# Designing a nanobody against the sugar phosphate isomerase YwlF

The target is the sugar phosphate isomerase YwlF from the Terrabacteria group.

Target sequence: MKIALGSDHGGFVLKEEIKGHLLAKGYEVEDFGCYSLDSVDYNEAAISVSEGVASGLFNRGILVCGTGIGMSIMANKVKGIRAALVHDLFTAKATREHNDTNVLTMGGRVIGGGLALDIVDTWLETEFSNAERHLRRITKINNY

Starting nanobody, numbered sequentially along the chain: EVQLVESGGGLVQAGGSLRLSCVASGIILSKILVAWYRQPPGNERDWVATILKKYIKYADSVKGRFTVSRDNAKNTLYLQMNSLEPEDTATYYCWDRRNDIWGQGTLVTVSS

The predicted pose of the binder on its target:
């Protein structure tokens, strides 16, 4: 599974923690920045990660900023992306099972690393349910 | 203003090779997702290949025969086409996904 990562400065520390975790688990990971704590707009990383996922170059994207909200908004502007802002294990599972989300966003100022890594594992390991009602709804999202 | 200009098309015999170029201005190709598409006469555009940074994906119909590369210094994307077949006959386009900009295309004709 190929995973694209991105952050702004507010998400940098958490993104680096996630990166180390995924590499240790044997995932193929590409980091689209940022690469330091220097202030930077989240938009470029969000667009690059999301375009890579939408085109099929990557299977999943993970985006981290201060709150995760800007990342979610920007990612969802990219056609083919279903991005979910997730800060708990219940919605980490539900968004995969029901919404077949392909981009995960989180806030580095909102969530601690322990829960964040559990959310990432849950989100990556949960399969889409393929229920007809969910497929129908996803199709409407994708065609909007 | 973003512009993409394809070149290198022409007439080639089946089994031959050809290299297409896509020169960009107004954008930096190494920082964005760029794709090759082709449009056979009278048909829809078909996806050929996509490149983002070092990551490249090919359509099954061209895998192993076509190779994408990029010269960052010249801001130019290349499509090396080997073992050409008549079904490869098409107008070839490069596409900037971010700005939704297409080049004007370059015609490739593969004769038997």
């Amino acid at each position: 599974m190929k995973i694209a990562l991105g952050s702004d400065h507010g998400g940098f520390v958490l993104k680096e923690e996630i990166k180390g975790h995924l590499l240790a688990k044997g995932y193929e990971v590409e980091d689209f920045g940022c690469y330091s704590l220097d202030s930077v707009d989240y938009n470029e990383a969000a667009i690059s990660v999301s375009e890579g996922v939408a085109s099929g170059l990557f299977n999943r994207g993970i985006l981290v900023c201060g709150t995760g909200i800007g990342m979610s908004i920007m990612a969802n502007k990219v056609k083919g992306i279903r991005a979910a802002l997730v800060h708990d294990l219940f919605t980490a599972k539900a968004t995969r099972e029901h919404n077949d989300t392909n981009v995960l966003t989180m806030g580095g100022r909102v969530i601690g690393g322990g829960l964040a890594l559990d959310i990432v594992d849950t989100w990556l390991e949960t399969e889409f349910s393929n229920a007809e009602r969910h497929l129908r709804r996803i199709t409407k999202i994708n065609n909007y | 203003e973003v512009q993409l200009v394809e070149s290198g098309g022409g007439l080639v015999q089946a089994g031959g090779s050809l290299r297409l170029s896509c020169v960009a201005s107004g954008i930096i190709l190494s920082k964005i997702l760029v794709a090759w598409y082709r449009q056979p006469p009278g048909n829809e555009r078909d996806w050929v290949a996509t490149i983002l940074k070092k990551y490249i994906k090919y359509a099954d119909s061209v895998k192993g025969r076509f190779t994408v590369s990029r010269d960052n210094a010249k801001n130019t994307l290349y499509l090396q086409m080997n073992s050409l077949e008549p079904e490869d006959t098409a107008t070839y386009y490069c596409w900037d996904r971010r700005n939704d900009i297409w080049g004007q295309g370059t015609l490739v004709t593969v004769s038997s």

All structures and binding effects here come from computer modelling, not measurement.

## CDR3 and CDR2 around the target's helix

The first variant changes R to M at position 97, in the binder's CDR3. The arginine rests against the target's E51 and hydrogen bonds to the backbone of target K79. The result is probably a far worse binder, so the starting design remains the reference, the best design so far. The model finds no reliable pose for the variant. Methionine cannot donate that hydrogen bond, which may matter in this setting.

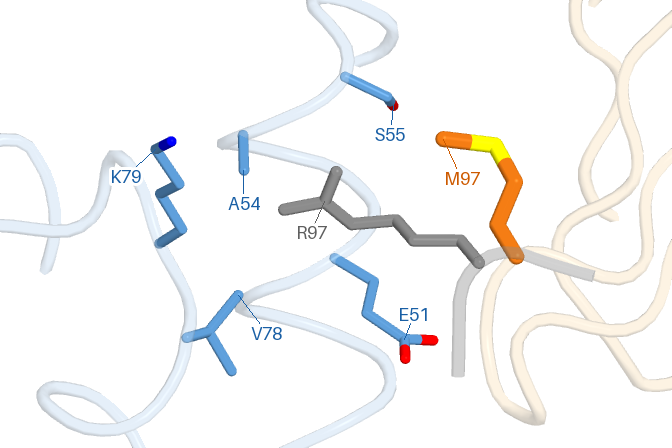
R to M at position 97 near target E51, A54 and K79, with the old side chain in gray, the new one in orange and target residues in blue. Dashes in these pictures mark polar contacts in a single prediction; the text counts only contacts that most of the models share.

Next comes K to T at position 57, in CDR2, where the lysine only grazes target S55, G56 and L57. Predicted binding drops sharply, and the mutation is discarded. The modelled pose becomes uncertain, which the loss of such faint contacts does not explain.

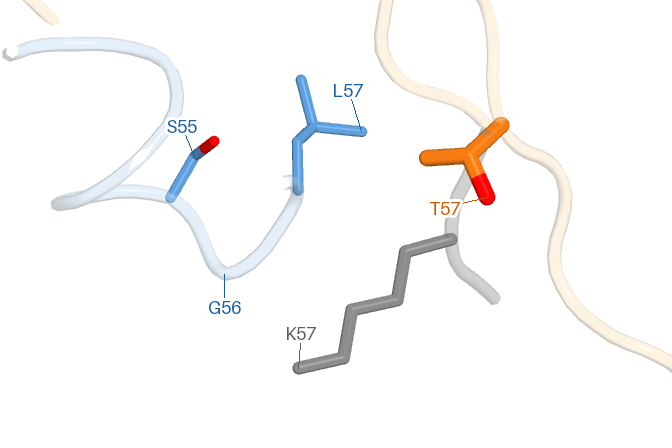
K to T at position 57, beside target S55, G56 and L57.

Also in CDR2, a variant changes T to N at position 50, whose threonine packs against target L57. Computed binding holds about steady, and the reference stays as it is. The asparagine gives up that packing and hydrogen bonds to the backbone of target S55, plausibly an even trade.

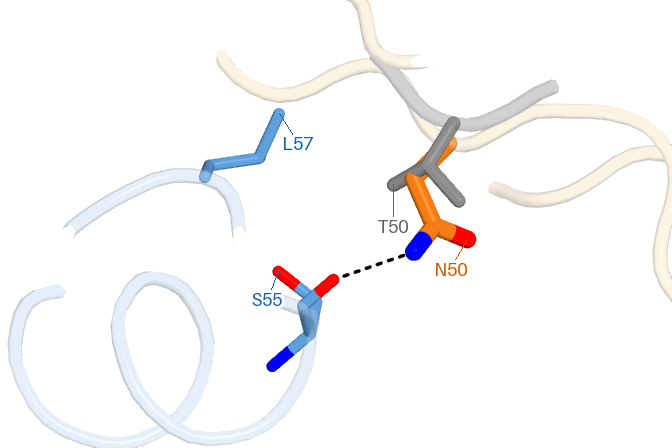
T to N at position 50, with target S55 and L57.

## The hydrophobic patch at target F32 and L57

The binder's L52, in CDR2, lies against target F32 and L57. With L to G at position 52, engagement will likely be severely impaired, and the leucine stays. No dependable pose emerges. Glycine has no side chain, so it presumably leaves these hydrophobic residues uncovered, and it may also loosen the loop.

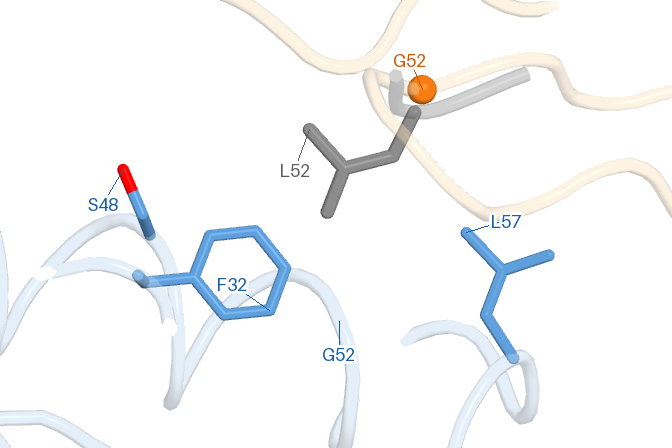
L to G at position 52, laid onto the earlier design's pose, near target F32, S48 and L57.

Another variant changes L to M at position 52, replacing the same leucine on target F32 and L57. This is probably a better binder, and it becomes the reference. Methionine keeps both contacts and reaches target S48 in the helix, while the binder's Y55 gains packing on target L57. Together with the glycine result, this suggests a site that rewards hydrophobic bulk with some length and flexibility.

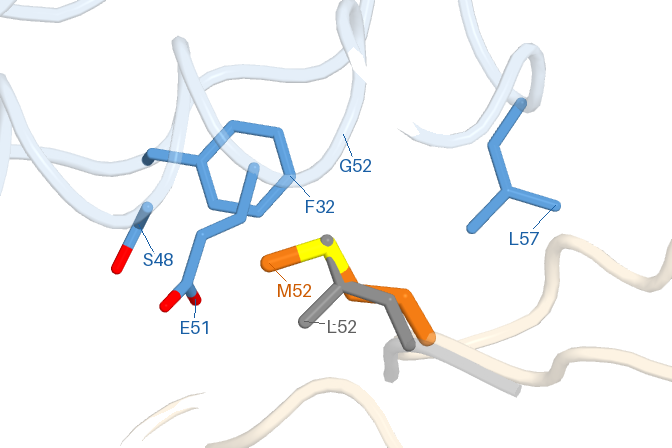
L to M at position 52, among target F32, S48 and L57.

## The glutamates of the helix and strand

Back in CDR3, the mutation is R to K at position 98. In the reference, this arginine forms salt bridges with target E44 and E51, packs on I47 and E51, and hydrogen bonds to S48. Modelled binding falls steeply, so the arginine is retained. Lysine keeps only the bridge to E44, although the binder's R97 picks up one to E51. Charge alone seems insufficient: arginine's broad guanidinium group can serve several partners along the helix more easily than lysine's compact amine.

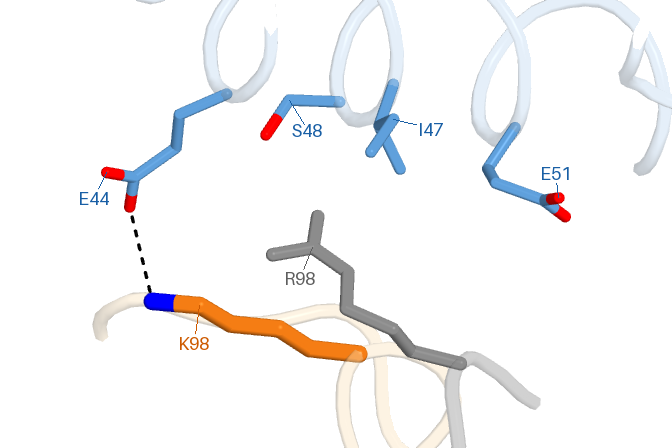
R to K at position 98, facing target E44, I47, S48 and E51.

The next variant has K to N at position 53, in CDR2. The lysine lies along target E30 and F32 and forms a salt bridge with E30. Predicted binding deteriorates badly against the reference, which is kept. Asparagine makes only a hydrogen bond to E30, and the binder's K54 takes over the salt bridge. Farther away, binder R98 loses its contacts with target I47 and S48. A short, neutral side chain apparently cannot both cover F32 and pair with the acid, and the whole binder may shift as a result.

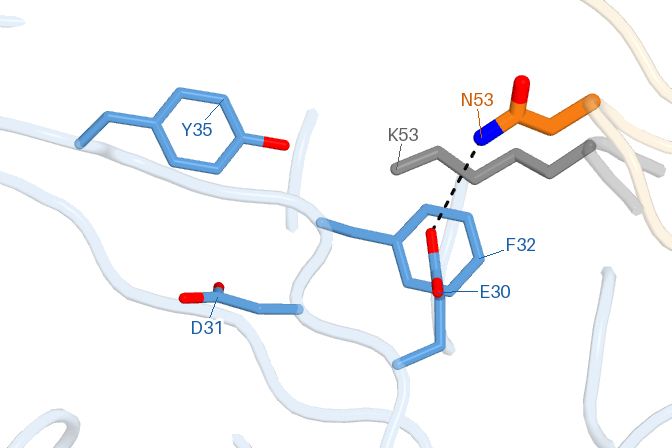
K to N at position 53, near target E30, F32 and Y35.

## Around target E51 and S55

In the current reference, the binder's R97 simply packs on target E51. If the binder takes on R to L at position 97, its engagement will likely be impaired, so this mutation is left behind. Leucine packs on E51 too, and the contacts offer no clear explanation. Losing a positive charge beside a glutamate may contribute.

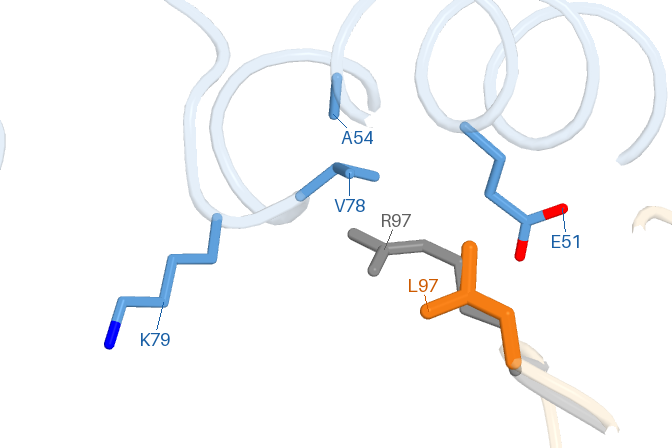
R to L at position 97, near target E51, A54, V78 and K79.

In CDR1, a variant changes L to K at position 33, where the leucine also rests on target E51. It is probably a far worse binder and is not carried forward. The model cannot place it with confidence. Although lysine might seem a natural partner for a glutamate, this spot may be too enclosed for a long, charged side chain.

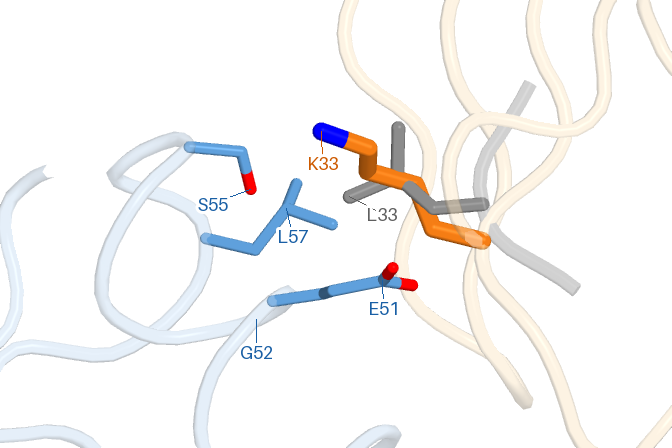
L to K at position 33, near target E51, S55 and L57.

T to N at position 50 returns, now on the design carrying M52, with the threonine still against target L57. Binding improves in the model, making this the new reference. This time asparagine hydrogen bonds to the backbone of target S55 and also keeps the packing on L57. The binder's L33 moves from target E51 onto S55 and L57. Gaining the bond without giving up the packing may be why a previously neutral mutation now helps.

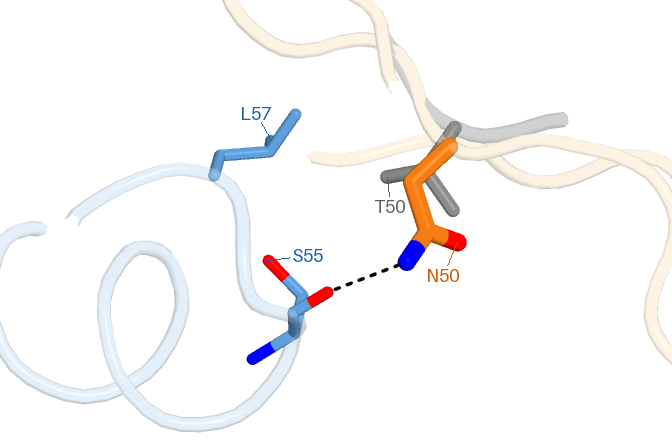
T to N at position 50 in the design carrying M52, with target S55 and L57.

R to L at position 97 is also tested on this reference, where the arginine both packs on target E51 and hydrogen bonds to the backbone of K79. Computed binding deteriorates sharply, and the mutation is dropped. Leucine retains only the packing. The penalty is larger than before, which fits with there now being a hydrogen bond to lose.

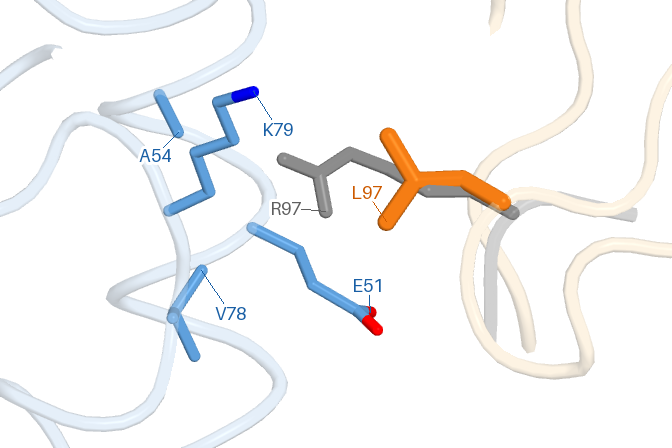
R to L at position 97 in the design carrying N50 and M52, near target E51 and K79.

## CDR2 along the target's strands and loops

The binder's Y55 packs on target K2, E30, L57 and F58 and hydrogen bonds to E30. With Y to W at position 55, engagement will likely be enhanced, and this variant takes over as the reference. Tryptophan keeps the hydrogen bond and the packing on K2, E30 and F58, while exchanging L57 for E28. Its larger ring probably covers more of the strand surface, resting on the nonpolar stems of the charged side chains while still offering a hydrogen bond donor.

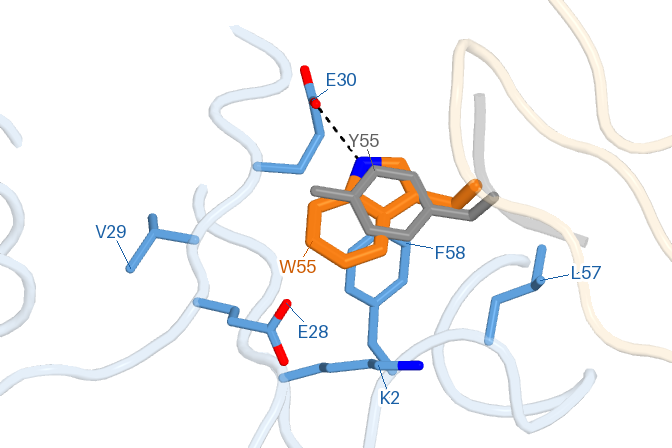
Y to W at position 55, against target K2, E28, E30 and F58.

One variant combines K to R at position 53 with K to S at position 57. The binder's K53 packs on target E30 and F32 and forms a salt bridge with E30, while its K57 touches target G56. Together they are probably a neutral change, and neither is adopted. Arginine keeps the lysine's contacts and adds hydrogen bonds to target Y35 and the backbone of D31, whereas serine just brushes target L57. A gain at one position could be masking a loss at the other, but the two effects cannot be separated.

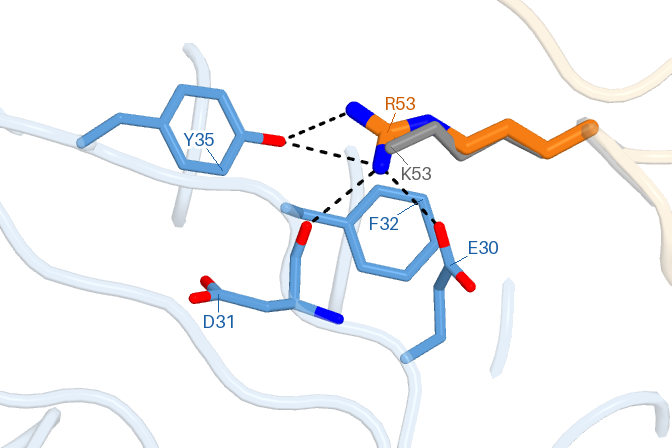
K to R at position 53, with target E30, D31, F32 and Y35.

## The target's helix and the adjoining loop

Another pair is L to V at position 33 and R to M at position 97. The leucine packs on target S55 and L57, and in this reference the arginine only skims target E51, A54, V78 and K79. Predicted binding rises, and both mutations enter the reference. Valine contacts E51 as well as S55 and L57, and methionine settles on E51 and A54, though binder R98 loses its packing on target I47.

Neither mutation can take the credit alone. Methionine at 97 fared very poorly in the starting design, but there it replaced an arginine bonded to the K79 backbone. Here that bond is already absent, so the swap may cost less, and the smaller valine may let the two side chains fit the helix together.

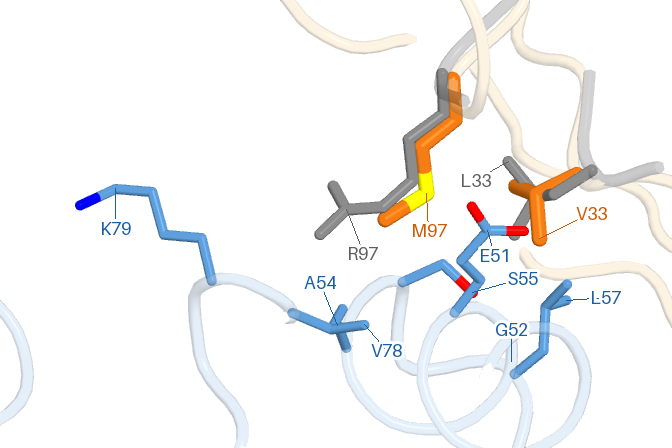
L to V at position 33 and R to M at position 97, near target E51, A54, S55 and L57.

The next mutation is R to M at position 98, where the arginine forms salt bridges with target E44 and E51, packs on E51 and hydrogen bonds to S48. Modelled binding deteriorates greatly, leaving the reference unchanged. The variant has no convincing pose. Methionine offers length but no charge, which probably leaves both glutamates without their partner.

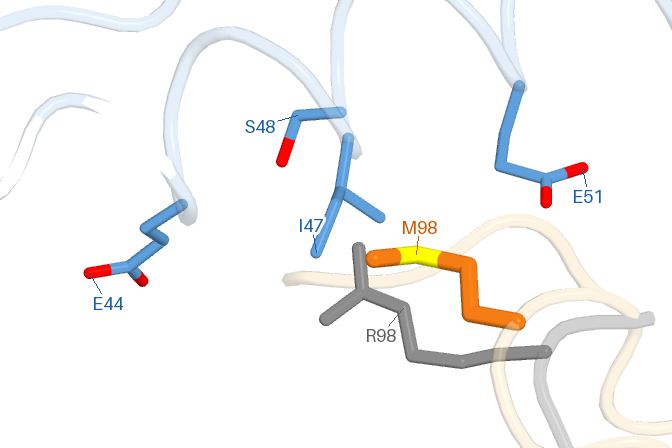
R to M at position 98, facing target E44, S48 and E51.

The binder's K57 is only lightly in touch with target G56 and L57. If it undergoes K to Q at position 57, engagement will likely be much weaker, so the lysine stays. Glutamine makes similarly faint contact with target S55, G56 and L57. As with threonine, the contacts do not account for the loss. Serine was tolerated here alongside the arginine at 53, so a strict need for lysine is not established.

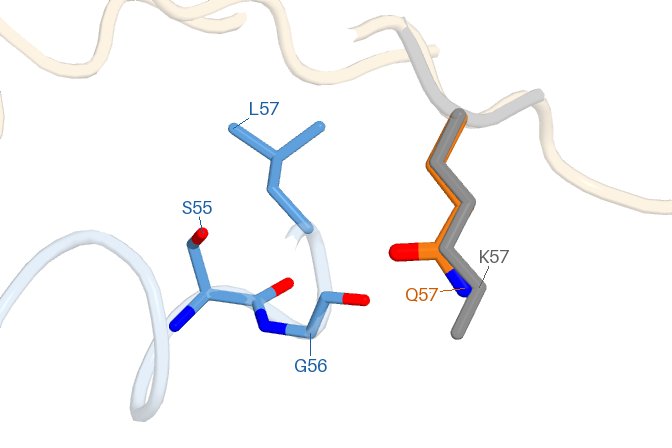
K to Q at position 57, beside target S55, G56 and L57.

A further variant changes R to V at position 98, removing the arginine that links target E44, S48 and E51. It is probably a far worse binder and is set aside. Again the model gives no trustworthy pose. Short, nonpolar valine can supply neither the salt bridges nor the hydrogen bond, and all the substitutions here point to a need for arginine's charge and shape together.

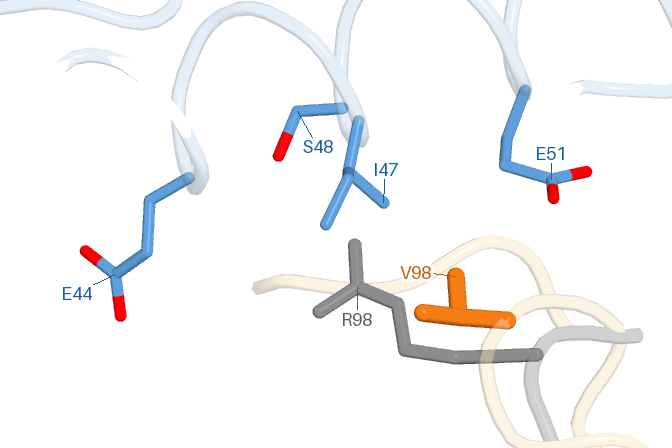
R to V at position 98, opposite target E44, S48 and E51.

## What this target wants from a binder

The best design carries V33, N50, M52, W55 and M97. It is predicted to bind far better than the starting nanobody, and its interface is modelled with confidence.

Final sequence: EVQLVESGGGLVQAGGSLRLSCVASGIILSKIVVAWYRQPPGNERDWVANIMKKWIKYADSVKGRFTVSRDNAKNTLYLQMNSLEPEDTATYYCWDMRNDIWGQGTLVTVSS

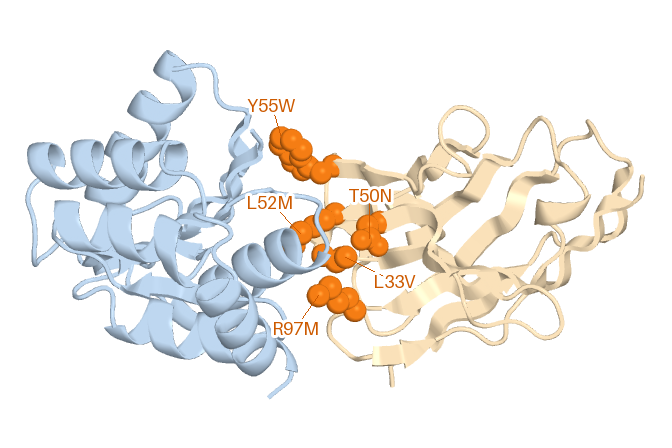
The final complex, with the target in pale blue, the binder in pale orange and the side chains that differ from the start as orange spheres.

The predictions favor a positive anchor at each of two acidic sites. Binder position 98 needs arginine to span target E44, S48 and E51. Position 53 suits a long, positive side chain that pairs with target E30 and lies on F32. Lysine does this, and arginine remains a possibility.

Around these anchors, the model favors close packing: methionine at 52 on target F32 and S48, and tryptophan at 55 across target K2, E28, V29, E30 and F58. Asparagine at 50 is preferred when it can both bond to the target's S55 backbone and touch L57. Valine at 33 with methionine at 97 suits the surface formed by target E51, A54, S55 and L57, though these two are supported only as a pair.

The predictions argue against lysine, methionine or valine at 98, asparagine at 53, glycine at 52, lysine at 33 and leucine at 97. They also favor keeping lysine at 57 over threonine or glutamine, despite its slight contact. Positions 50 and 97 appear to depend on the rest of the binder, so a mutation there is worth retesting once other positions have changed.